# A minibinder against bacterial gluconokinase

## The starting design and its pose

The target was a bacterial gluconokinase, an enzyme that phosphorylates gluconate. All structures and binding outcomes described here came from computational prediction, and none was tested in an assay.

Target sequence: MTTQAQDGNKGTAWVVMGVSGCGKTSIGERLAAALGVPFIEGDAFHSQANIAKMTAGIALTDDDRRDWLLTLRDKLATREGGAVLSCSSLKRAYRDLLRSAGGDVRFAHLAGERGLLLERVSNRPGHYMPPSLLDSQLDTLEPLQPDEAGITLDIRDTQEQLVAQILASARS

Starting binder sequence: QSSEEKFEKAVESFKELFEKAKKQGMTEKDFEGLREYSRNEYRGGIDLEKVKKSMKRTIISYLL

Backbone model:
Amino acid sequence: MTTQAQDGNKGTAWVVMGVSGCGKTSIGERLAAALGVPFIEGDAFHSQANIAKMTAGIALTDDDRRDWLLTLRDKLATREGGAVLSCSSLKRAYRDLLRSAGGDVRFAHLAGERGLLLERVSNRPGHYMPPSLLDSQLDTLEPLQPDEAGITLDIRDTQEQLVAQILASARS
Amino acid sequence: QSSEEKFEKAVESFKELFEKAKKQGMTEKDFEGLREYSRNEYRGGIDLEKVKKSMKRTIISYLL
């Protein structure tokens, strides 16, 4: 290591949040590349037990979801120069848990109207978003609050514009 | 088995999972939409195992 890491002197962790189909992975990968930091795909870290439950048709409990979020929080907590995480983070309580990773944790909410989200997903190869699932996620969504570090963005903007806006927000 | 028979067998394998997802809000219309979308992907040349993985991911999203 050419620099000494200090407790609490971690690079910024960005969490790219939003409903399914809003572009979390695409934007997250672009942002991570622009920052030169790791990209963490949050959905990849569901435990084998949680995957087995969902495969058997058993909905995750609040405890199951908390365990998954704690795993993601720990990955943010051990970051060295920063990180970008994709995670839906639809409720403030989930964002608070991730923020407990410490240091500068910020959220980028990729927001869009219902009609645009449905249209966007229906035009993407390899993706299908049932309307009732989108509605459930939109009903669950608690927008970023004024006291939460981060930015809400409009998915009508291009991926390049969205990344640029995220980067610009960090400089202010 | 014909391509159509392989696809229908794959859809049948999801019926039990779909019944569980119905309890979490997935409607019959949602499942039919997913089925038709997946059929079009398969007919368009997407590998059946990839199609099945995508169908499963969509259905289990109701259980998250």

The 64-residue binder set three helices against two stretches of the target. Helix 1 and the end of helix 3 met the stretch from M54 to L60, where a target helix runs into a loop. Helix 2 and another part of helix 3 met the target's R124 to L133. Each mutant was built from the running best, initially this design, and compared with it.

## Contacts around target G57

The first swap was L to I at position 63. This leucine in helix 3 rested against target M54, G57, I58 and A59, and shared a backbone hydrogen bond with target L60. The mutant was predicted to be a far weaker binder than the running best. It could not be placed reliably on the target. Isoleucine matches leucine in size but branches next to the backbone, which may have suited neither the helix nor this surface.

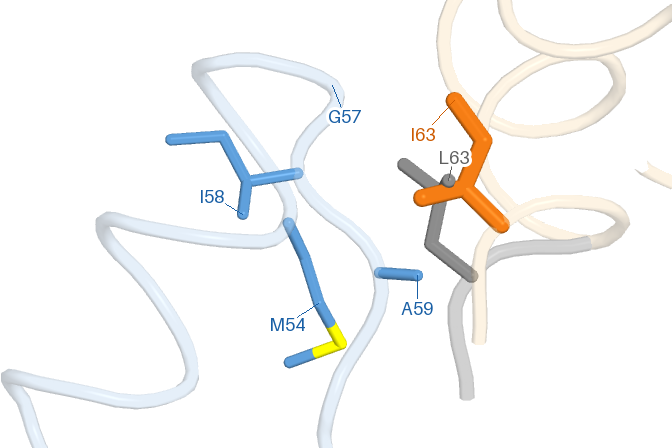
L to I at position 63 beside target M54, G57, I58 and A59, with the old side chain gray, the new one orange and target residues blue. Dashes in these pictures mark polar contacts in a single prediction; the description keeps to bonds found in a majority of the models.

The next mutant combined K to I at position 20, E to K at position 41 and S to W at position 61. K20 lay against target G57, E41 hydrogen-bonded to the backbone of target G126, and S61 grazed target L133. Predicted affinity worsened sharply. No dependable pose emerged, and the effects of a lost charge, a reversed charge and added bulk could not be separated.

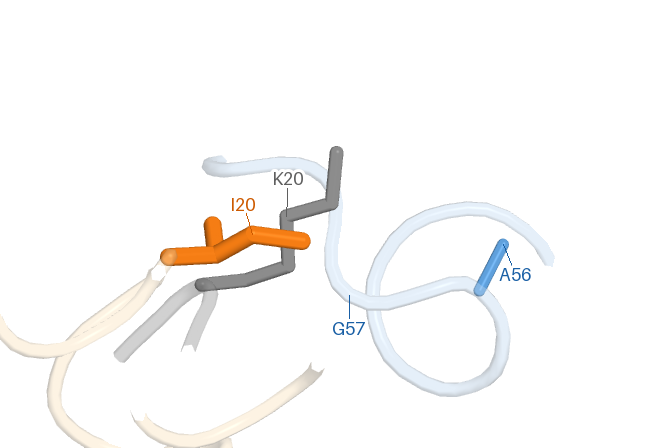
K to I at position 20, with target A56 and G57.

## The side facing target R124 to S132

Y to H at position 37 replaced a helix 2 tyrosine that hydrogen-bonded to the backbone of target R124, G126 and H127 and packed against H127 and Y128. The complex was expected to form about as readily as before, and the running best stayed unchanged. Histidine retained only the contact with target Y128, suggesting that a ring there mattered more than the hydrogen bonds.

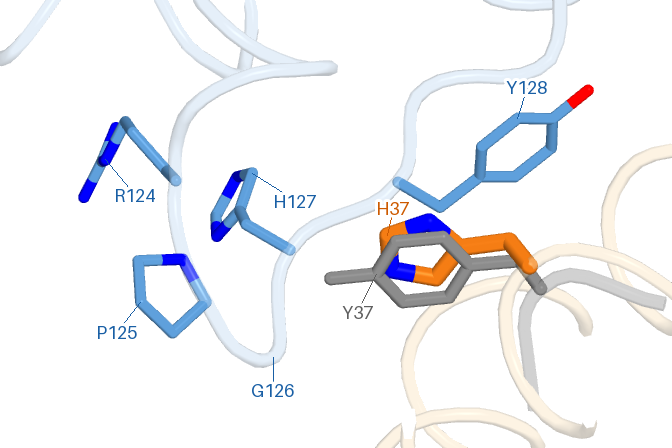
Y to H at position 37, with target R124 through Y128.

M to E at position 26 changed a loop residue that only brushed target P130 and S132. The modelled hold on the target was much looser, and the pose became uncertain. Such light contacts did not explain the loss, although a charge may have disturbed the binder's own packing.

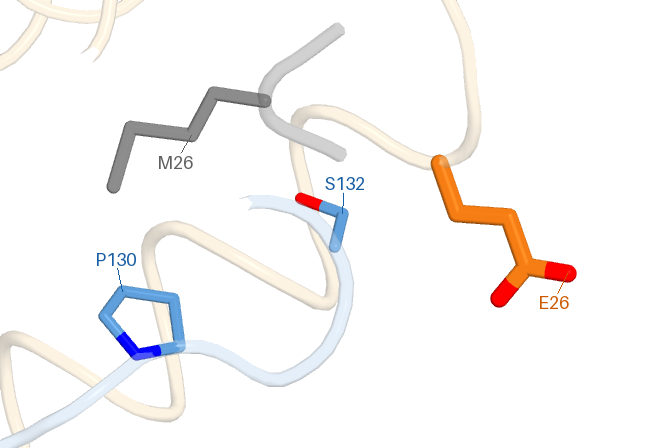
M to E at position 26 near target P130 and S132, with the mutant laid onto the earlier design's pose.

Another mutant carried G to Q at position 25, L to A at position 34 and K to E at position 56. The backbone of G25 hydrogen-bonded to target S132, L34 leaned on target Y128, and K56 both packed against and hydrogen-bonded to target T55. This binder was predicted to bind less tightly and had no settled pose. Lost loop flexibility, reduced packing or the charge reversal could each have contributed.

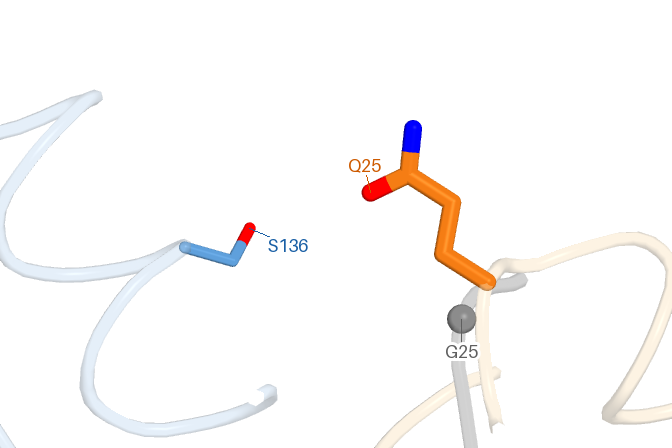
G to Q at position 25, with target S136.

## Helices 1 and 3 beside the target's M54 to G57

K to V at position 20 revisited, on its own, the lysine lying against target G57. The prediction classed the swap as affinity-reducing, and no trustworthy placement was found. Like the earlier isoleucine, valine is short, nonpolar and branched near the backbone, so the site probably favored lysine's reach or its charged tip.

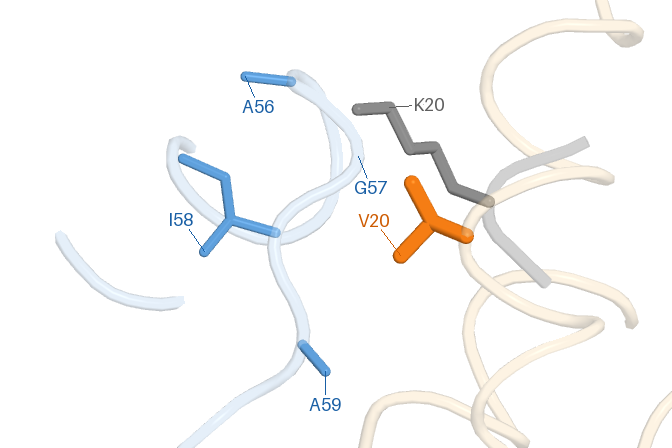
K to V at position 20, with target A56 through A59.

K to A at position 56 trimmed the side chain that packed against and hydrogen-bonded to target T55. The mutant was a weaker binder in the prediction. The pose shifted, bringing binder A56 against target I51, while binder L17, R57 and I60 picked up target M54, S47 and N50, respectively. Binder K20 and Q24 left target G57 and A59, and Y37 lost its bond to target R124. The lysine had apparently helped to hold the binder in register.

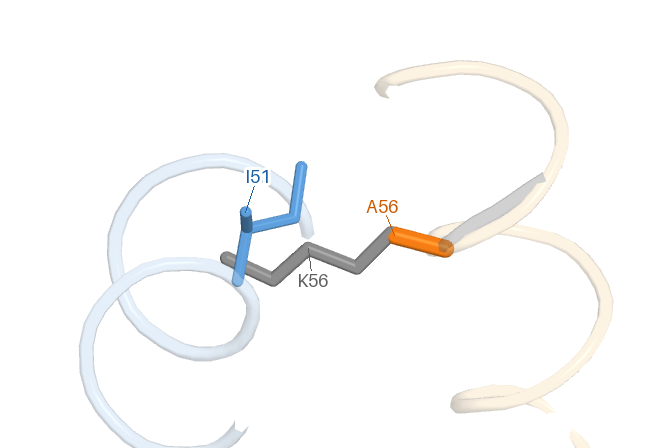
K to A at position 56 near target I51, with the old binder laid onto the new pose.

The following mutant joined L to P at position 17, M to L at position 26 and L to V at position 34. L17 lightly touched target M54, T55 and G57, M26 skimmed target P130 and S132, and L34 packed against target Y128. Computed affinity worsened, and the placement was unreliable. Proline tends to break helices and was a plausible cause, but it was not tested alone.

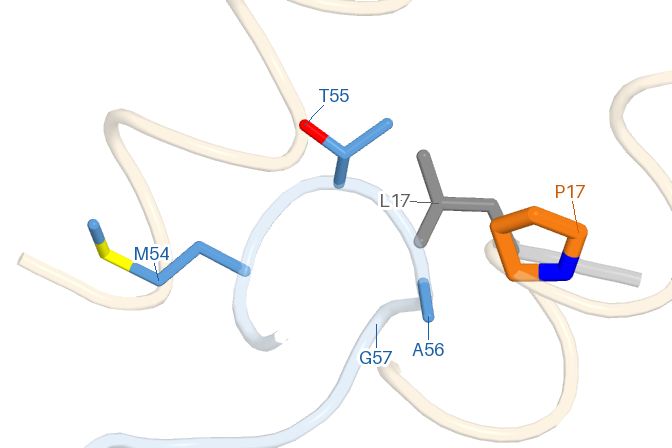
L to P at position 17, with target M54 through G57.

## Helix 2 and target Y128

Y to R at position 37 returned to the tyrosine that bonded to the target's loop backbone and lay against its H127 and Y128. The complex was predicted to form less readily, with no convincing pose. Since histidine had been tolerated, the site seemed to prefer a flat ring to a long, flexible, charged chain.

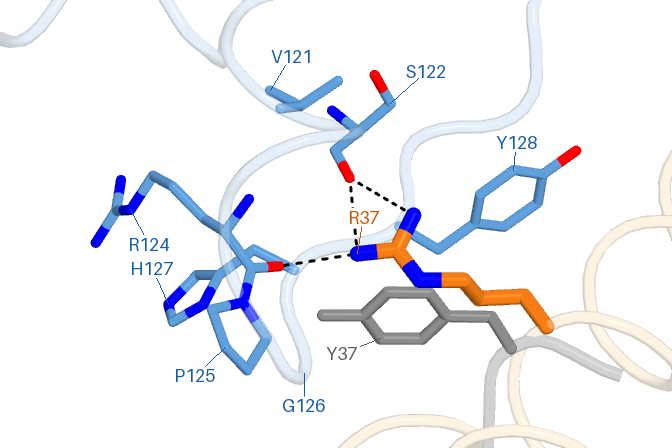
Y to R at position 37, with target V121, S122 and R124 through Y128.

G to E at position 33 added a side chain where helix 2 passed target Y128 with minimal contact. The predicted hold was looser, and the binder's position was poorly defined. Glycine may have left room for a close approach that glutamate obstructed.

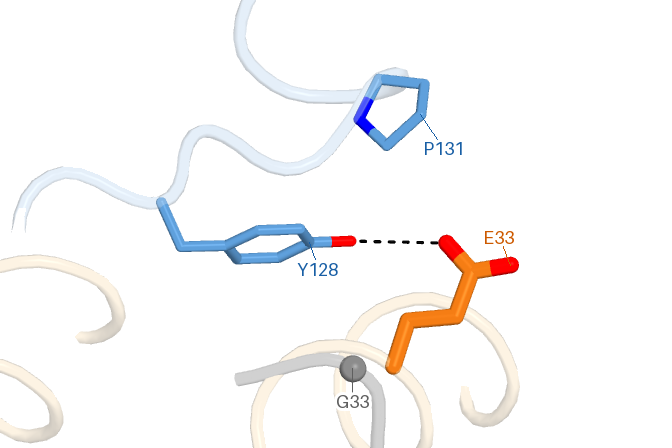
G to E at position 33, with target Y128 and P131.

## The binder's C-terminal end

Q to M at position 24 came with S to A at position 61 and L to V at position 63. Q24 rested on target A59, S61 grazed target L133, and L63 covered target M54 and G57 through A59. The mutant was expected to bind far less tightly, and no reliable complex was obtained. Valine branches as isoleucine does, so the result echoed the first mutant, though the other swaps may have contributed.

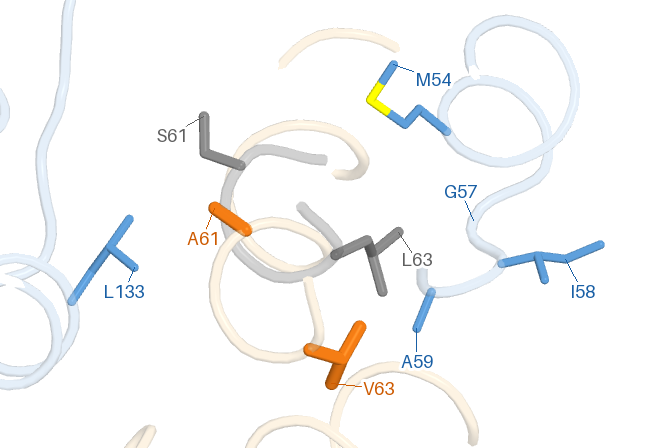
L to V at position 63 and S to A at position 61, with target M54, G57, I58, A59 and L133.

L to F at position 63 put an aromatic ring in place of the leucine on that same patch. The swap was predicted to be strongly affinity-enhancing, and the mutant became the running best. F63 kept all of leucine's partners, including the backbone bond with target L60. Binder K20 gained a hydrogen bond to the backbone of target A56, while L64 lost its backbone bond to target R65. The ring probably covered this shallow, nonpolar patch more fully without branching next to the backbone.

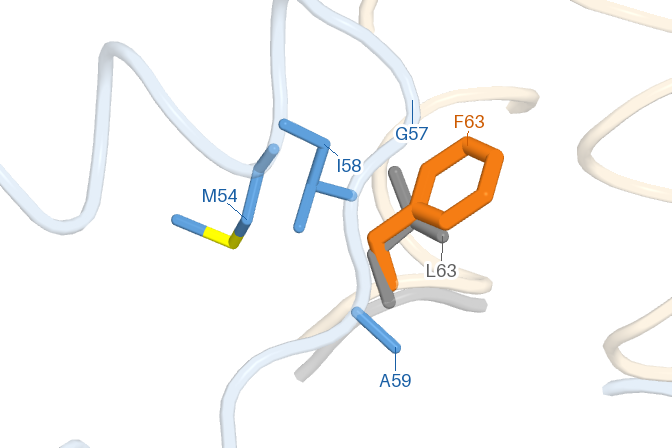
L to F at position 63, with target M54, G57, I58 and A59.

Onto this design went S to A at position 54, I to M at position 60 and L to Q at position 64. S54 hydrogen-bonded to the backbone of target G126, I60 touched target M54, and L64 touched target H46 and M54. The mutant was predicted to be a stronger binder, and all three swaps were carried into the running best. Binder A54 only brushed target G126, while M60 reached both target M54 and T55. Q64 left target H46, kept M54 and restored the backbone bond to R65. Methionine's reach and a polar chain end may have helped, but no swap was isolated.

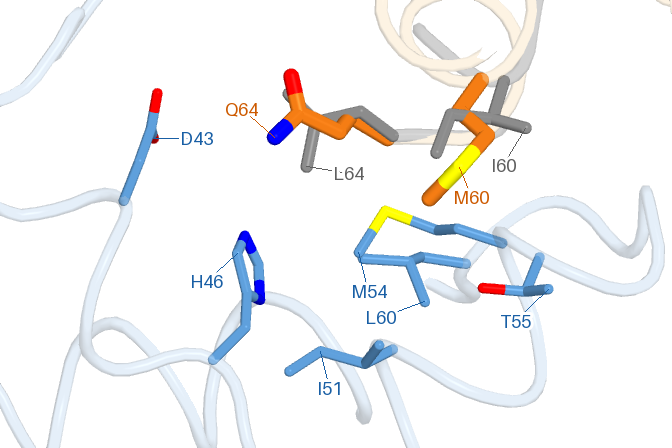
L to Q at position 64 and I to M at position 60, with target D43, H46, I51, M54, T55 and L60.

## Position 41 and the aromatic residues of helix 3

E to D at position 41 shortened the acid that hydrogen-bonded to the backbone of target G126. Modelled affinity fell steeply. D41 kept that bond, but Y62 lost one to target S132. Binder L17 gained contact with target A56, and T58 bonded to the backbone of target Y128. The shorter side chain may have pulled the interface out of alignment, although these small changes hardly explained so large a loss.

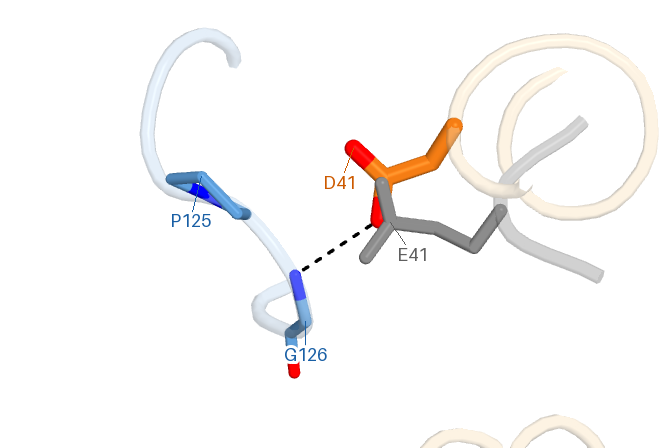
E to D at position 41, with target P125 and G126.

E to D at position 41 was then combined with E to D at position 16 and Y to F at position 62. E41 bonded to target G126, E16 had no lasting target contact, and Y62 packed on target P130 and L133 while hydrogen-bonding to S132 and the L133 backbone. The complex was expected to form far less readily. Neither aspartate held a steady contact, F62 kept only its packing, and G25 lost its bond to target S132. Binder D30 and T58 gained bonds to target Y128, and R57 met target H127. The swap at position 41, already costly alone, could have accounted for the result.

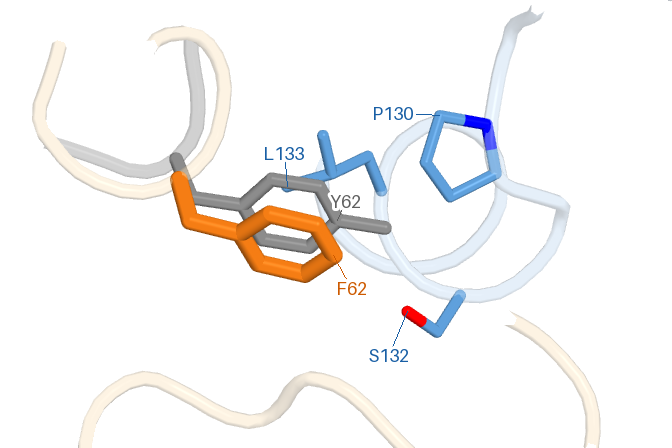
Y to F at position 62, one of this mutant's swaps, with target P130, S132 and L133.

Y to F at position 62 was next made alone, removing the hydroxyl that bonded to target S132 and L133. The predicted hold was neither clearly firmer nor looser, and the running best kept its tyrosine. F62 still packed on target P130 and L133, so the ring appeared to do most of the work.

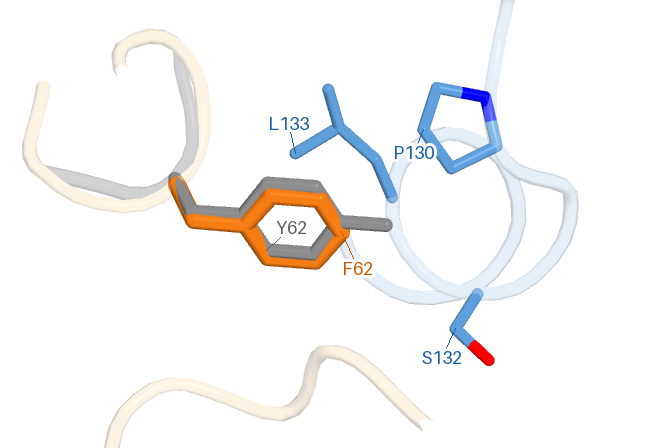
Y to F at position 62 alone, with target P130, S132 and L133.

F to W at position 63 enlarged the ring lying on target M54 and G57 through A59. The mutant was predicted to bind much less tightly. W63 lost target M54 but kept its other contacts. Binder Q24 left target A59, and both E41 and R57 lost their bonds to target G126. The larger ring probably fitted poorly and disturbed both sides of the interface.

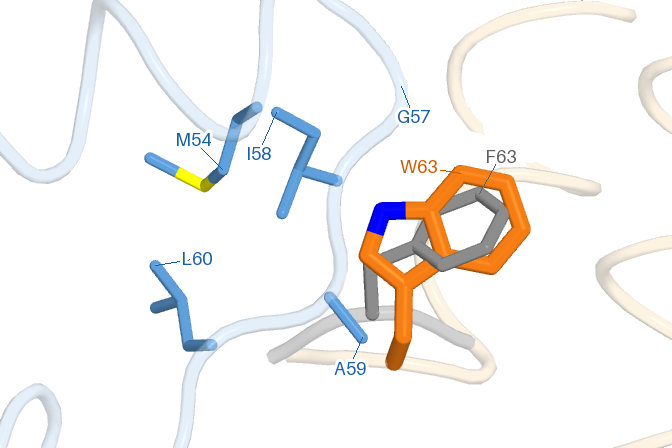
F to W at position 63, with target M54 and G57 through L60.

## What the target wants from a binder

The best design overall carried S to A at position 54, I to M at position 60, L to F at position 63 and L to Q at position 64. It was predicted to bind far better than the starting design, with a confidently modelled interface.

Final binder sequence: QSSEEKFEKAVESFKELFEKAKKQGMTEKDFEGLREYSRNEYRGGIDLEKVKKAMKRTIMSYFQ

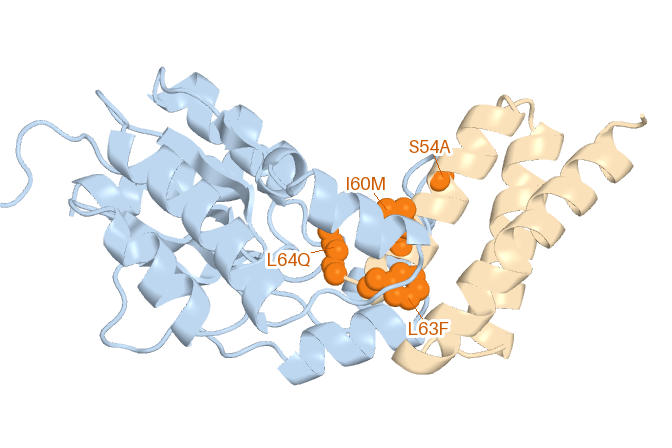
The whole final complex, with the target pale blue, the binder pale orange and the side chains that differ from the start as orange spheres.

On the patch formed by target M54 and G57 through A59, the predictions favored phenylalanine at binder position 63. Leucine was serviceable, whereas isoleucine and tryptophan were strongly disfavored. Nearby, lysine was preferred to valine at position 20 and to alanine at position 56. Binder A54, M60 and Q64 were favored as a set.

Against the target's R124 to L133, the predictions favored rings at binder positions 37 and 62, facing target Y128 and P130, and the tyrosine hydroxyls appeared dispensable. Position 41 called for the full length of glutamate toward target G126. The swaps to avoid on this side were arginine at position 37, aspartate at position 41 and glutamate at position 26 or 33, two sites that were sensitive despite hardly touching the target.